Interviewer: The target is phosphoribosyl-dephospho-CoA transferase from Betaproteobacteria: MSCVGPGLARPHDLLWLDPAAVPSAPHGAERPIWPHWRNAAWPVVVRRDHCSPYIPVGLRGATRSQRYAAWTLPGHILNIVTPETLARTRAWLTHPQHALPSMRALRSLADDLDRCGLPWGPTGSTGFCLATKTSLLRHDSDLDLRIRASSPLTRDEVEYLGHLADRVACRLDIQIETGSGGFALNEWRARRGQVLLKTNHGPILTADPWADPWAETHARTVEPAS

The starting design is an 84-residue minibinder: MEDEEDYDEEEFERLLKKLKNFKKDLDSEDEEEFEKFYKKLKKKYKKVKDNPEDEEDYQNNIYWAVLEVKLFIWRIDPFFDDFN

Predicted structure:
């Protein structure tokens, strides 16, 4: 088994860590320990944040309340499963919950998503359950998909993806990853002129999610609720 | 495709349902912050619904309410990226 470099772990990737590794504390926290409910056989999920050389991760447990933000190091990674790998292997076909609406949606849409020509795969709770072969999904679970589009989506691509989403019964949450961050396809389709781009440096409102958010114009930082 | 107005209202109602489910997962400190946030959000939404200046004003306020919910979840959930 080999370690992977820091540039290989991207948001939504699932990382299996060395069971002996402890969590990192990049910002002066006391030496953290893993939560007592952690299943070390389960992967952590890469989240959006930044503190090189650390990798921001989220831990998921058996219940929805078992959630924990942490940091790890590239040298602690034993294995990576990406959303694209789950899509390529059609992991839902052999999953115990294959009959749930979200899994049926994957079965129904996968070939058409491949035909779009953009890398894609399931994320969120569905991606996690597929990778771990656990039965944690509910009948009303949304299907989260990530699609990579390093160049702006064409009008035809947006329309095609939107029609796929309309075809299934469960809610399909498509997030477009531009390289700078992720944004919701449904928000883009609504044509309000801006989208909320989720970046490693926080959310921003932008009219062009493919533009460098920090280059020639300041993106408007969205004021949090207080 | 639905127009912008239908999207924002449907999104807001969807997020309110997800917030109610999310509340079940909070510890007591976060639950208190949630209740304060939810109370303010509900008051704002009622005001907007009852007294819009026009349809565009109503839709803009609903859009910002959707954004406020997403930013709140961003603060307290390491899996915000999955909360769309």
């Amino acid at each position: 088994m080999s370690c992977v470099g820091p540039g290989l772990a991207r948001p939504h990737d699932l990382l299996w860590l060395d069971p002996a590794a402890v969590p990192s504390a990049p910002h002066g926290a006391e030496r953290p320990i893993w939560p007592h409910w952690r299943n070390a056989a389960w992967p952590v999920v890469v989240r959006r944040d930044h503190c090189s050389p650390y990798i921001p991760v989220g831990l998921r447990g058996a219940t929805r309340s078992q959630r924990y933000a942490a940091w790890t190091l590239p040298g602690h990674i034993l294995n990576i499963v990406t959303p694209e790998t789950l899509a390529r292997t059609r992991a839902w076909l052999t999953h115990p919950q294959h009959a749930l609406p979200s899994m049926r949606a994957l079965r129904s849409l996968a070939d058409d998503l491949d035909r779009c020509g953009l890398p894609w795969g399931p994320t969120g709770s569905t991606g996690f359950c597929l990778a771990t072969k656990t039965s944690l999904l509910r009948h009303d679970s949304d299907l989260d998909l990530r699609i990579r589009a390093s160049s702006p989506l064409t009008r035809d691509e947006v329309e095609y993806l939107g029609h796929l989403a309309d075809r299934v019964a469960c809610r399909l949450d498509i997030q477009i990853e531009t390289g700078s961050g992720g944004f919701a396809l449904n928000e883009w389709r609504a044509r309000r002129g801006q989208v909320l781009l989720k970046t490693n440096h926080g959310p921003i409102l932008t009219a062009d999610p493919w533009a460098d958010p920090w280059a020639e114009t300041h993106a408007r930082t969205v004021e949090p609720a207080s | 495709m639905e127009d912008e107005e239908d999207y924002d209202e449907e999104e807001f109602e969807r997020l309110l349902k997800k917030l109610k489910n999310f509340k079940k997962d909070l510890d007591s400190e976060d639950e208190e912050e949630f209740e304060k946030f939810y109370k303010k959000l509900k008051k704002k939404y009622k005001k907007v619904k009852d007294n819009p200046e026009d349809e565009e004003d109503y839709q803009n306020n609903i859009y910002w309410a959707v954004l406020e919910v997403k930013l709140f979840i961003w603060r307290i959930d390491p899996f915000f990226d999955d909360f769309n």

Where do they meet?

Designer: The binder's third helix lies against target L196, P203 and L205. Its acidic N-terminal loop reaches target R189 and R192, and its C-terminal end sits near target R48, R67 and K198. Every structure here is a model, and every verdict on binding is a prediction computed from it. Each design is compared with the template, the best one so far.

Interviewer: What does D25P/L71P do?

Designer: It is predicted to destabilize the complex severely. Binder position 25 loses its salt bridge to target R64. Position 71 still touches target P203, but leaves V222 and P224 as the pose shifts. Both prolines fall in helices, where their lack of a backbone NH probably disrupts the structure.

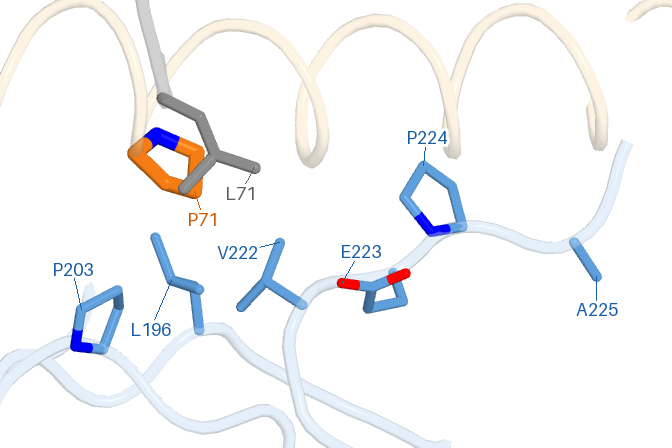
L71P near target L196, P203, V222 and P224, with the old side chain gray, the new one orange and target residues blue. The close-ups each come from a single predicted structure, whose polar contacts are dashed; a bond that most other predictions lack is treated as absent in the text.

Interviewer: And D77G/F79W?

Designer: The prediction is a far less stable complex, with no reliable pose. In the template, binder D77 pairs with target R67, and F79 rests against target V45, G58, L59, R60 and R67. Glycine removes the charge and tryptophan may crowd the site, but without a pose that is conjecture.

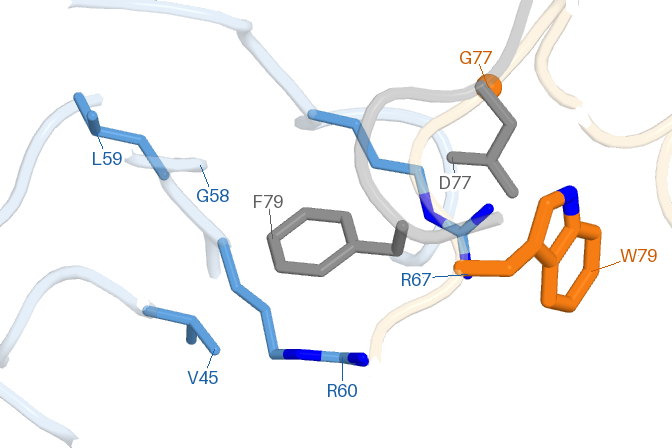
D77G/F79W overlaid on the earlier pose, beside target V45, G58, L59, R60 and R67.

Interviewer: What about N21R/D82Y?

Designer: Predicted stability is essentially unchanged, so the template stays. Binder Y82 sheds the aspartate's like-charge approach to target D144, packs against H12, V45 and R47, and hydrogen-bonds to R48's backbone. Binder position 21, previously free, now brings a positive charge near target R64 and R138. The effects may cancel.

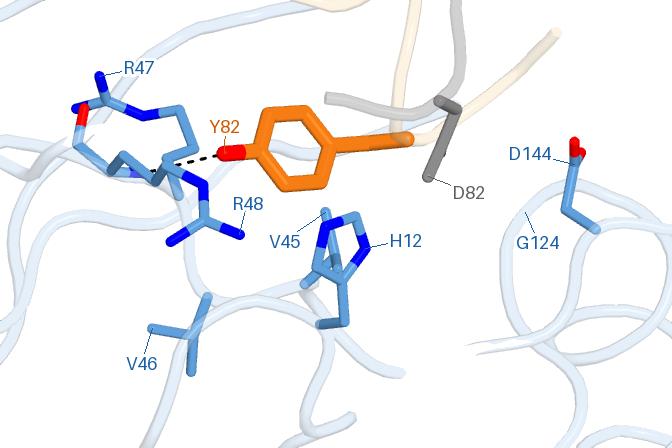
D82Y among target H12, V45, R47, R48 and D144.

Interviewer: How does M1S/L67H fare?

Designer: A large destabilization is predicted. Binder S1 loses methionine's contact with target R189. Binder L67 lay against target L196 and V222, whereas histidine touches L196 and L205 and hydrogen-bonds to E187. A polar ring may suit this largely hydrophobic patch poorly, though either mutation could be responsible.

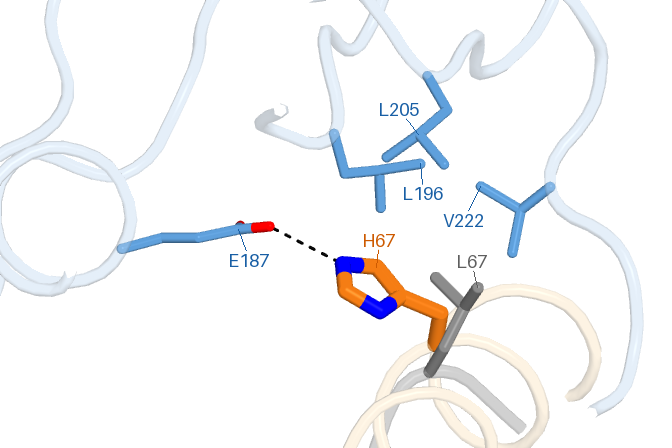
L67H with target E187, L196, L205 and V222.

Interviewer: What happens with E5Y/N60E?

Designer: The pair is predicted to stabilize the complex and becomes the template. Binder E5 had no lasting contact, but in the shifted pose Y5 packs against target N186 and R189, with a backbone hydrogen bond to the latter. Binder E60 turns asparagine's hydrogen bond to target R192 into a salt bridge. Both plausibly help secure this arginine-rich stretch.

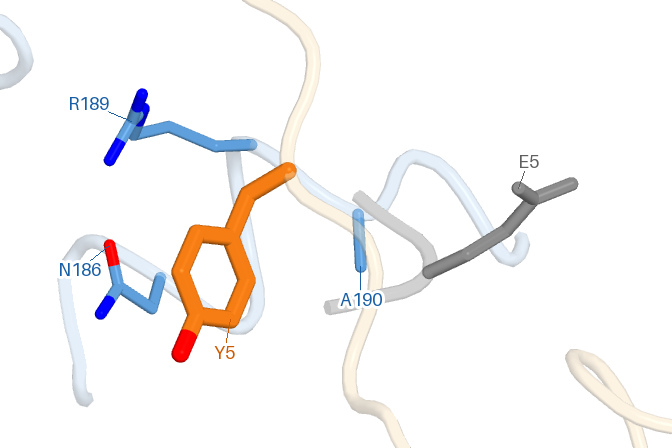
E5Y beside target N186, R189 and A190, with the old binder overlaid on the new pose.

Interviewer: And Y5D/E60D, from there?

Designer: That is predicted to destabilize the complex. Binder D60 still pairs with target R192, but D5 has none of tyrosine's contacts, and the neighboring D6 loses its own bridge to R192. Losing the ring seems the likelier cause.

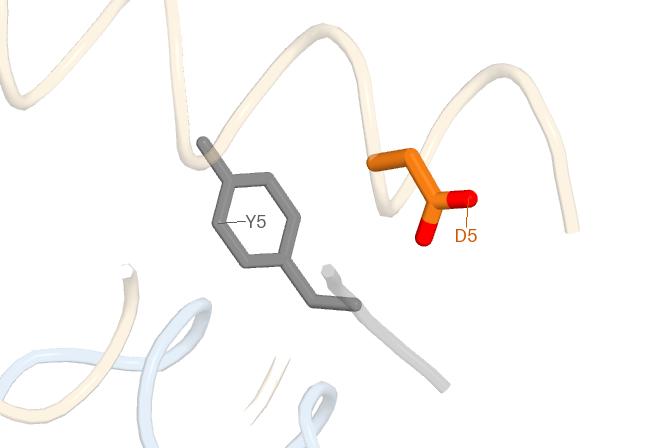
Y5D with the old binder overlaid on the new pose and no target residue near enough to draw.

Interviewer: What comes of E56Y/N84V?

Designer: Predicted stability falls. Binder E56 had a salt bridge to target R192, while tyrosine finds no steady partner. Binder N84 only grazed target D142 and D144, and valine loses even that. The missing charge pair is the more obvious explanation.

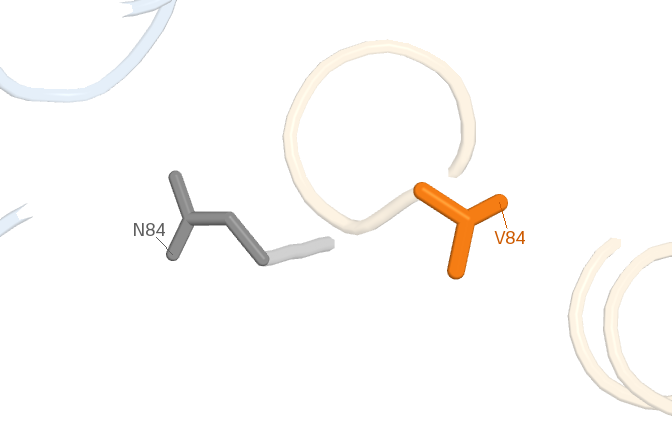
N84V with the old binder overlaid on the new pose and no target residue within drawing range.

Interviewer: What about F79Y/D82A?

Designer: This design is predicted to destabilize the complex. Binder Y79 hydrogen-bonds to the backbone of target Y68 but leaves V45 and G58. In this template, binder D82 bonds to target H12 and pairs with R60. Alanine only touches target V45 and R47, which may be poor compensation.

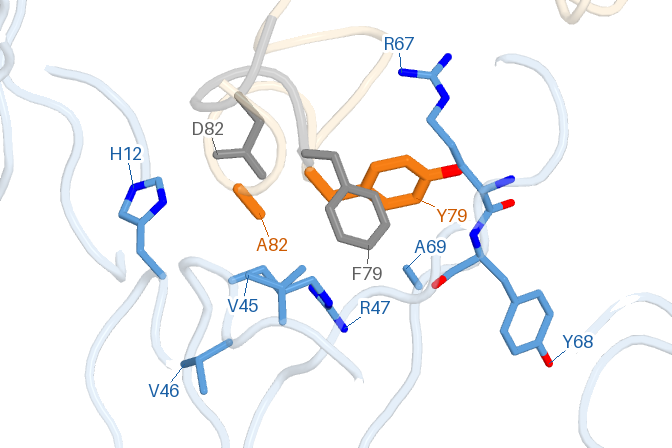
F79Y/D82A near target H12, V45, R47, R67, Y68 and A69.

Interviewer: How about Y63F/L67V?

Designer: The model predicts a less stable complex. Binder Y63 packs against target E187, A190 and R192 and hydrogen-bonds to Q194's backbone. Phenylalanine, lacking the hydroxyl, loses that bond and touches R192 and L205. Binder V67 gives up leucine's contact with target E187 and only brushes V222. Both trims probably loosen the helix's fit.

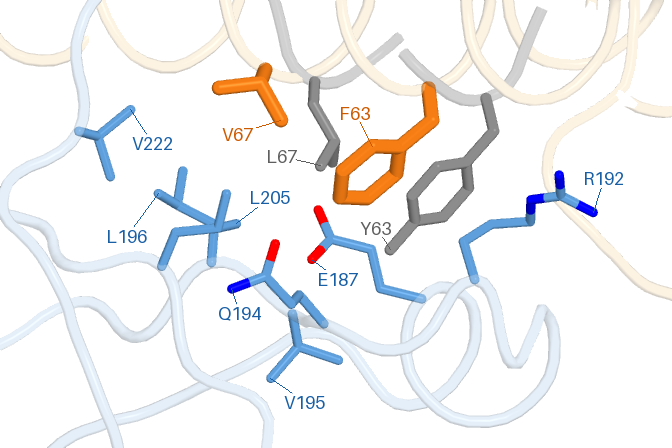
Y63F/L67V with target E187, R192, Q194, L205 and V222.

Interviewer: And Y5E/Y63H?

Designer: Together they are predicted to destabilize the complex. Back as glutamate, binder position 5 lets go of target N186 and R189. Binder H63 keeps only target R192, perhaps because it is too short to reach Q194's backbone as tyrosine does.

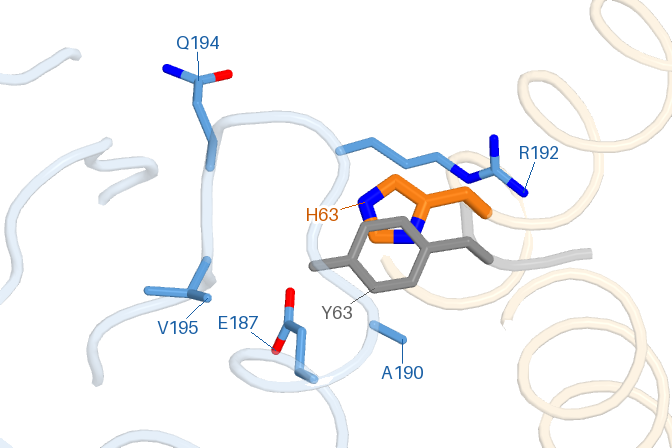
Y63H beside target E187, A190, R192 and Q194.

Interviewer: What does R14Y/K18H do?

Designer: It lowers predicted stability. Binder R14 and K18 both formed salt bridges with target D142. Y14 offers a hydrogen bond and packing instead, and H18 hardly reaches it. The like-charge approach to target R171 disappears, but apparently that does not repay the lost pairing.

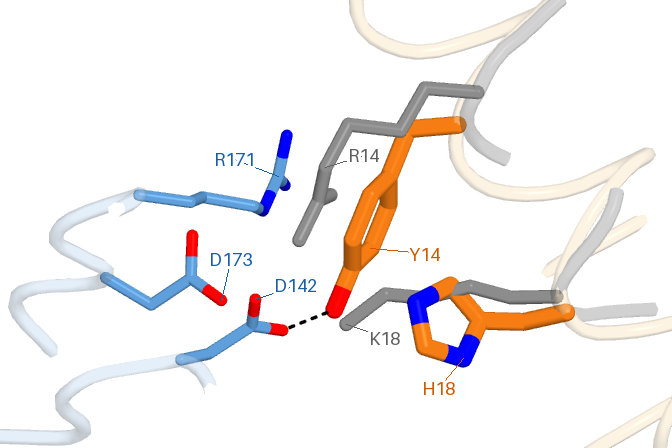
R14Y/K18H near target D142, R171 and D173.

Interviewer: What about D3K/W74Y?

Designer: This design is predicted to stabilize the complex and takes over as the template. Binder position 3 moves from target V158 and the acidic E159 to A190, though lysine now lies near R192's like charge. Binder E4 gains a salt bridge and a backbone hydrogen bond to target R189. Binder Y74 keeps tryptophan's contacts with target K198 and P203, trading R48 for L196. The resettled loop may help, but the mutations cannot be credited separately.

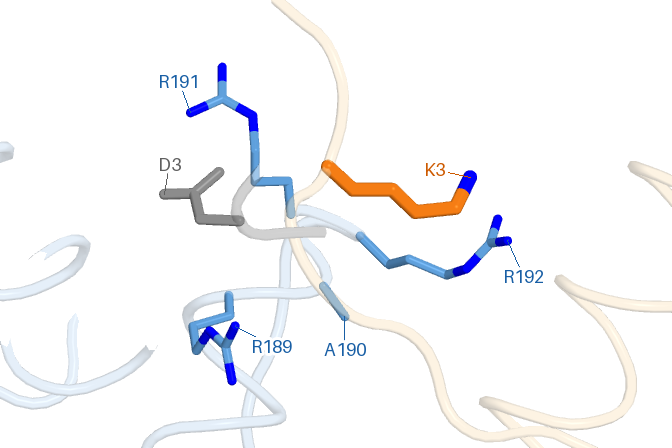
D3K by target R189, A190, R191 and R192, with the old binder overlaid on the new pose.

Interviewer: How does E4W/E11R turn out?

Designer: Destabilization is predicted. Binder W4 spreads over target G162, A165, L185, N186 and R189 and hydrogen-bonds to G162 and D166, but loses glutamate's bonds to R189. Binder R11 replaces a salt bridge to target R171 with a like-charge encounter, although it pairs with D173. The added packing seems not to cover these costs.

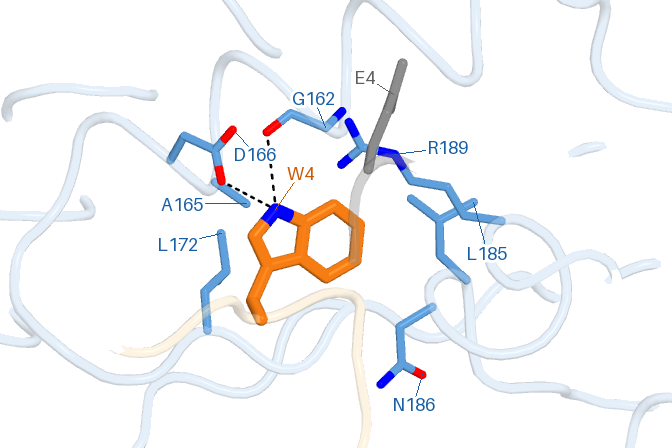
E4W among target G162, A165, D166, L185 and R189, with the old binder overlaid on the new pose.

Interviewer: And E4L/Y74F?

Designer: The complex is predicted to be less stable. Binder L4 packs against target A165, L185 and R189, but loses glutamate's polar bonds to R189, which may matter more. Binder F74 swaps target L196 for R48 as the pose shifts. Y74 showed no hydrogen bond, so the contacts do not explain what its hydroxyl might contribute.

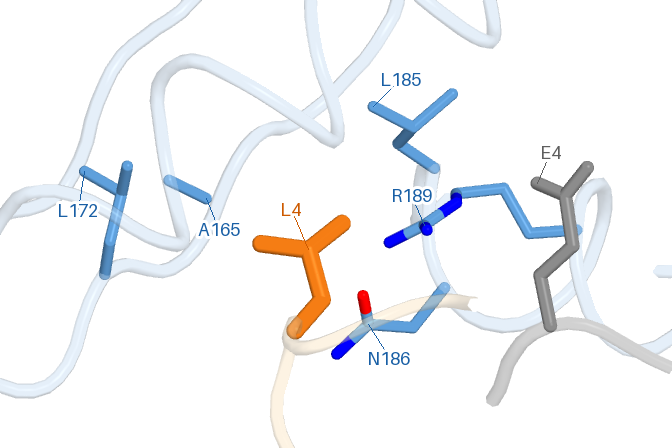
E4L near target A165, L185 and R189, with the old binder overlaid on the new pose.

Interviewer: What happens with E4T/F79Q?

Designer: These mutations are predicted to stabilize the complex and are carried forward. Binder T4 gives up the salt bridge to target R189 but hydrogen-bonds to it through both backbone and side chain, and escapes the like charge of E159. Binder Q79 keeps only target R47, losing G58, R67, Y68 and A69. Threonine's bonds are a plausible source of the gain, while the contacts show no benefit from glutamine.

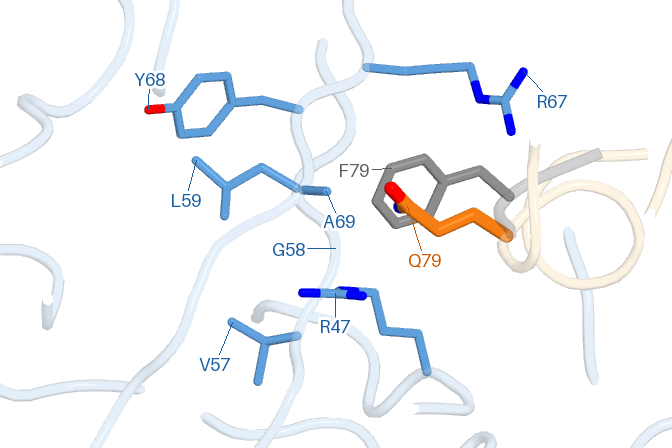
F79Q with target R47, G58, R67, Y68 and A69.

Interviewer: Which design is best overall?

Designer: The one carrying D3K/E4T/E5Y/N60E/W74Y/F79Q, which has a confidently modeled interface and is predicted to form a far more stable complex than the start: MEKTYDYDEEEFERLLKKLKNFKKDLDSEDEEEFEKFYKKLKKKYKKVKDNPEDEEDYQENIYWAVLEVKLFIYRIDPQFDDFN

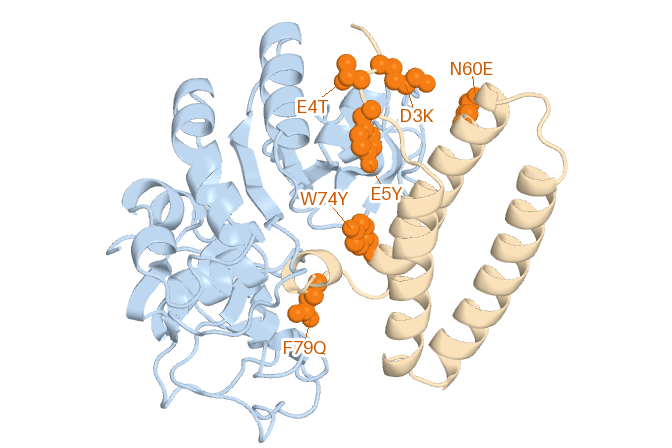
The final complex, with the target pale blue, the binder pale orange and the side chains that differ from the start as orange spheres.

Interviewer: So what does this target want from a binder?

Designer: The predictions favor a close hold on the target's stretch from N186 to R192, though the mutations all came in pairs, so individual roles are inferred. On the binder, that means a small hydrogen-bonding residue at 4, tyrosine at 5 and 63, and acids at 6, 56 and 60 around target R192.

They also favor leucines at binder 67 and 71 and tyrosine at 74 over target L196, P203 and L205. Charges do best matched, with binder E11 facing target R171, R14 facing D142, D77 facing R67 and D81 facing K198. Binder position 79 need not be aromatic.

The things to avoid appear to be helical prolines, acids at binder 5, smaller or polar replacements at 67, and bulky hydrophobic residues that give up the polar bonds to target R189 or R192.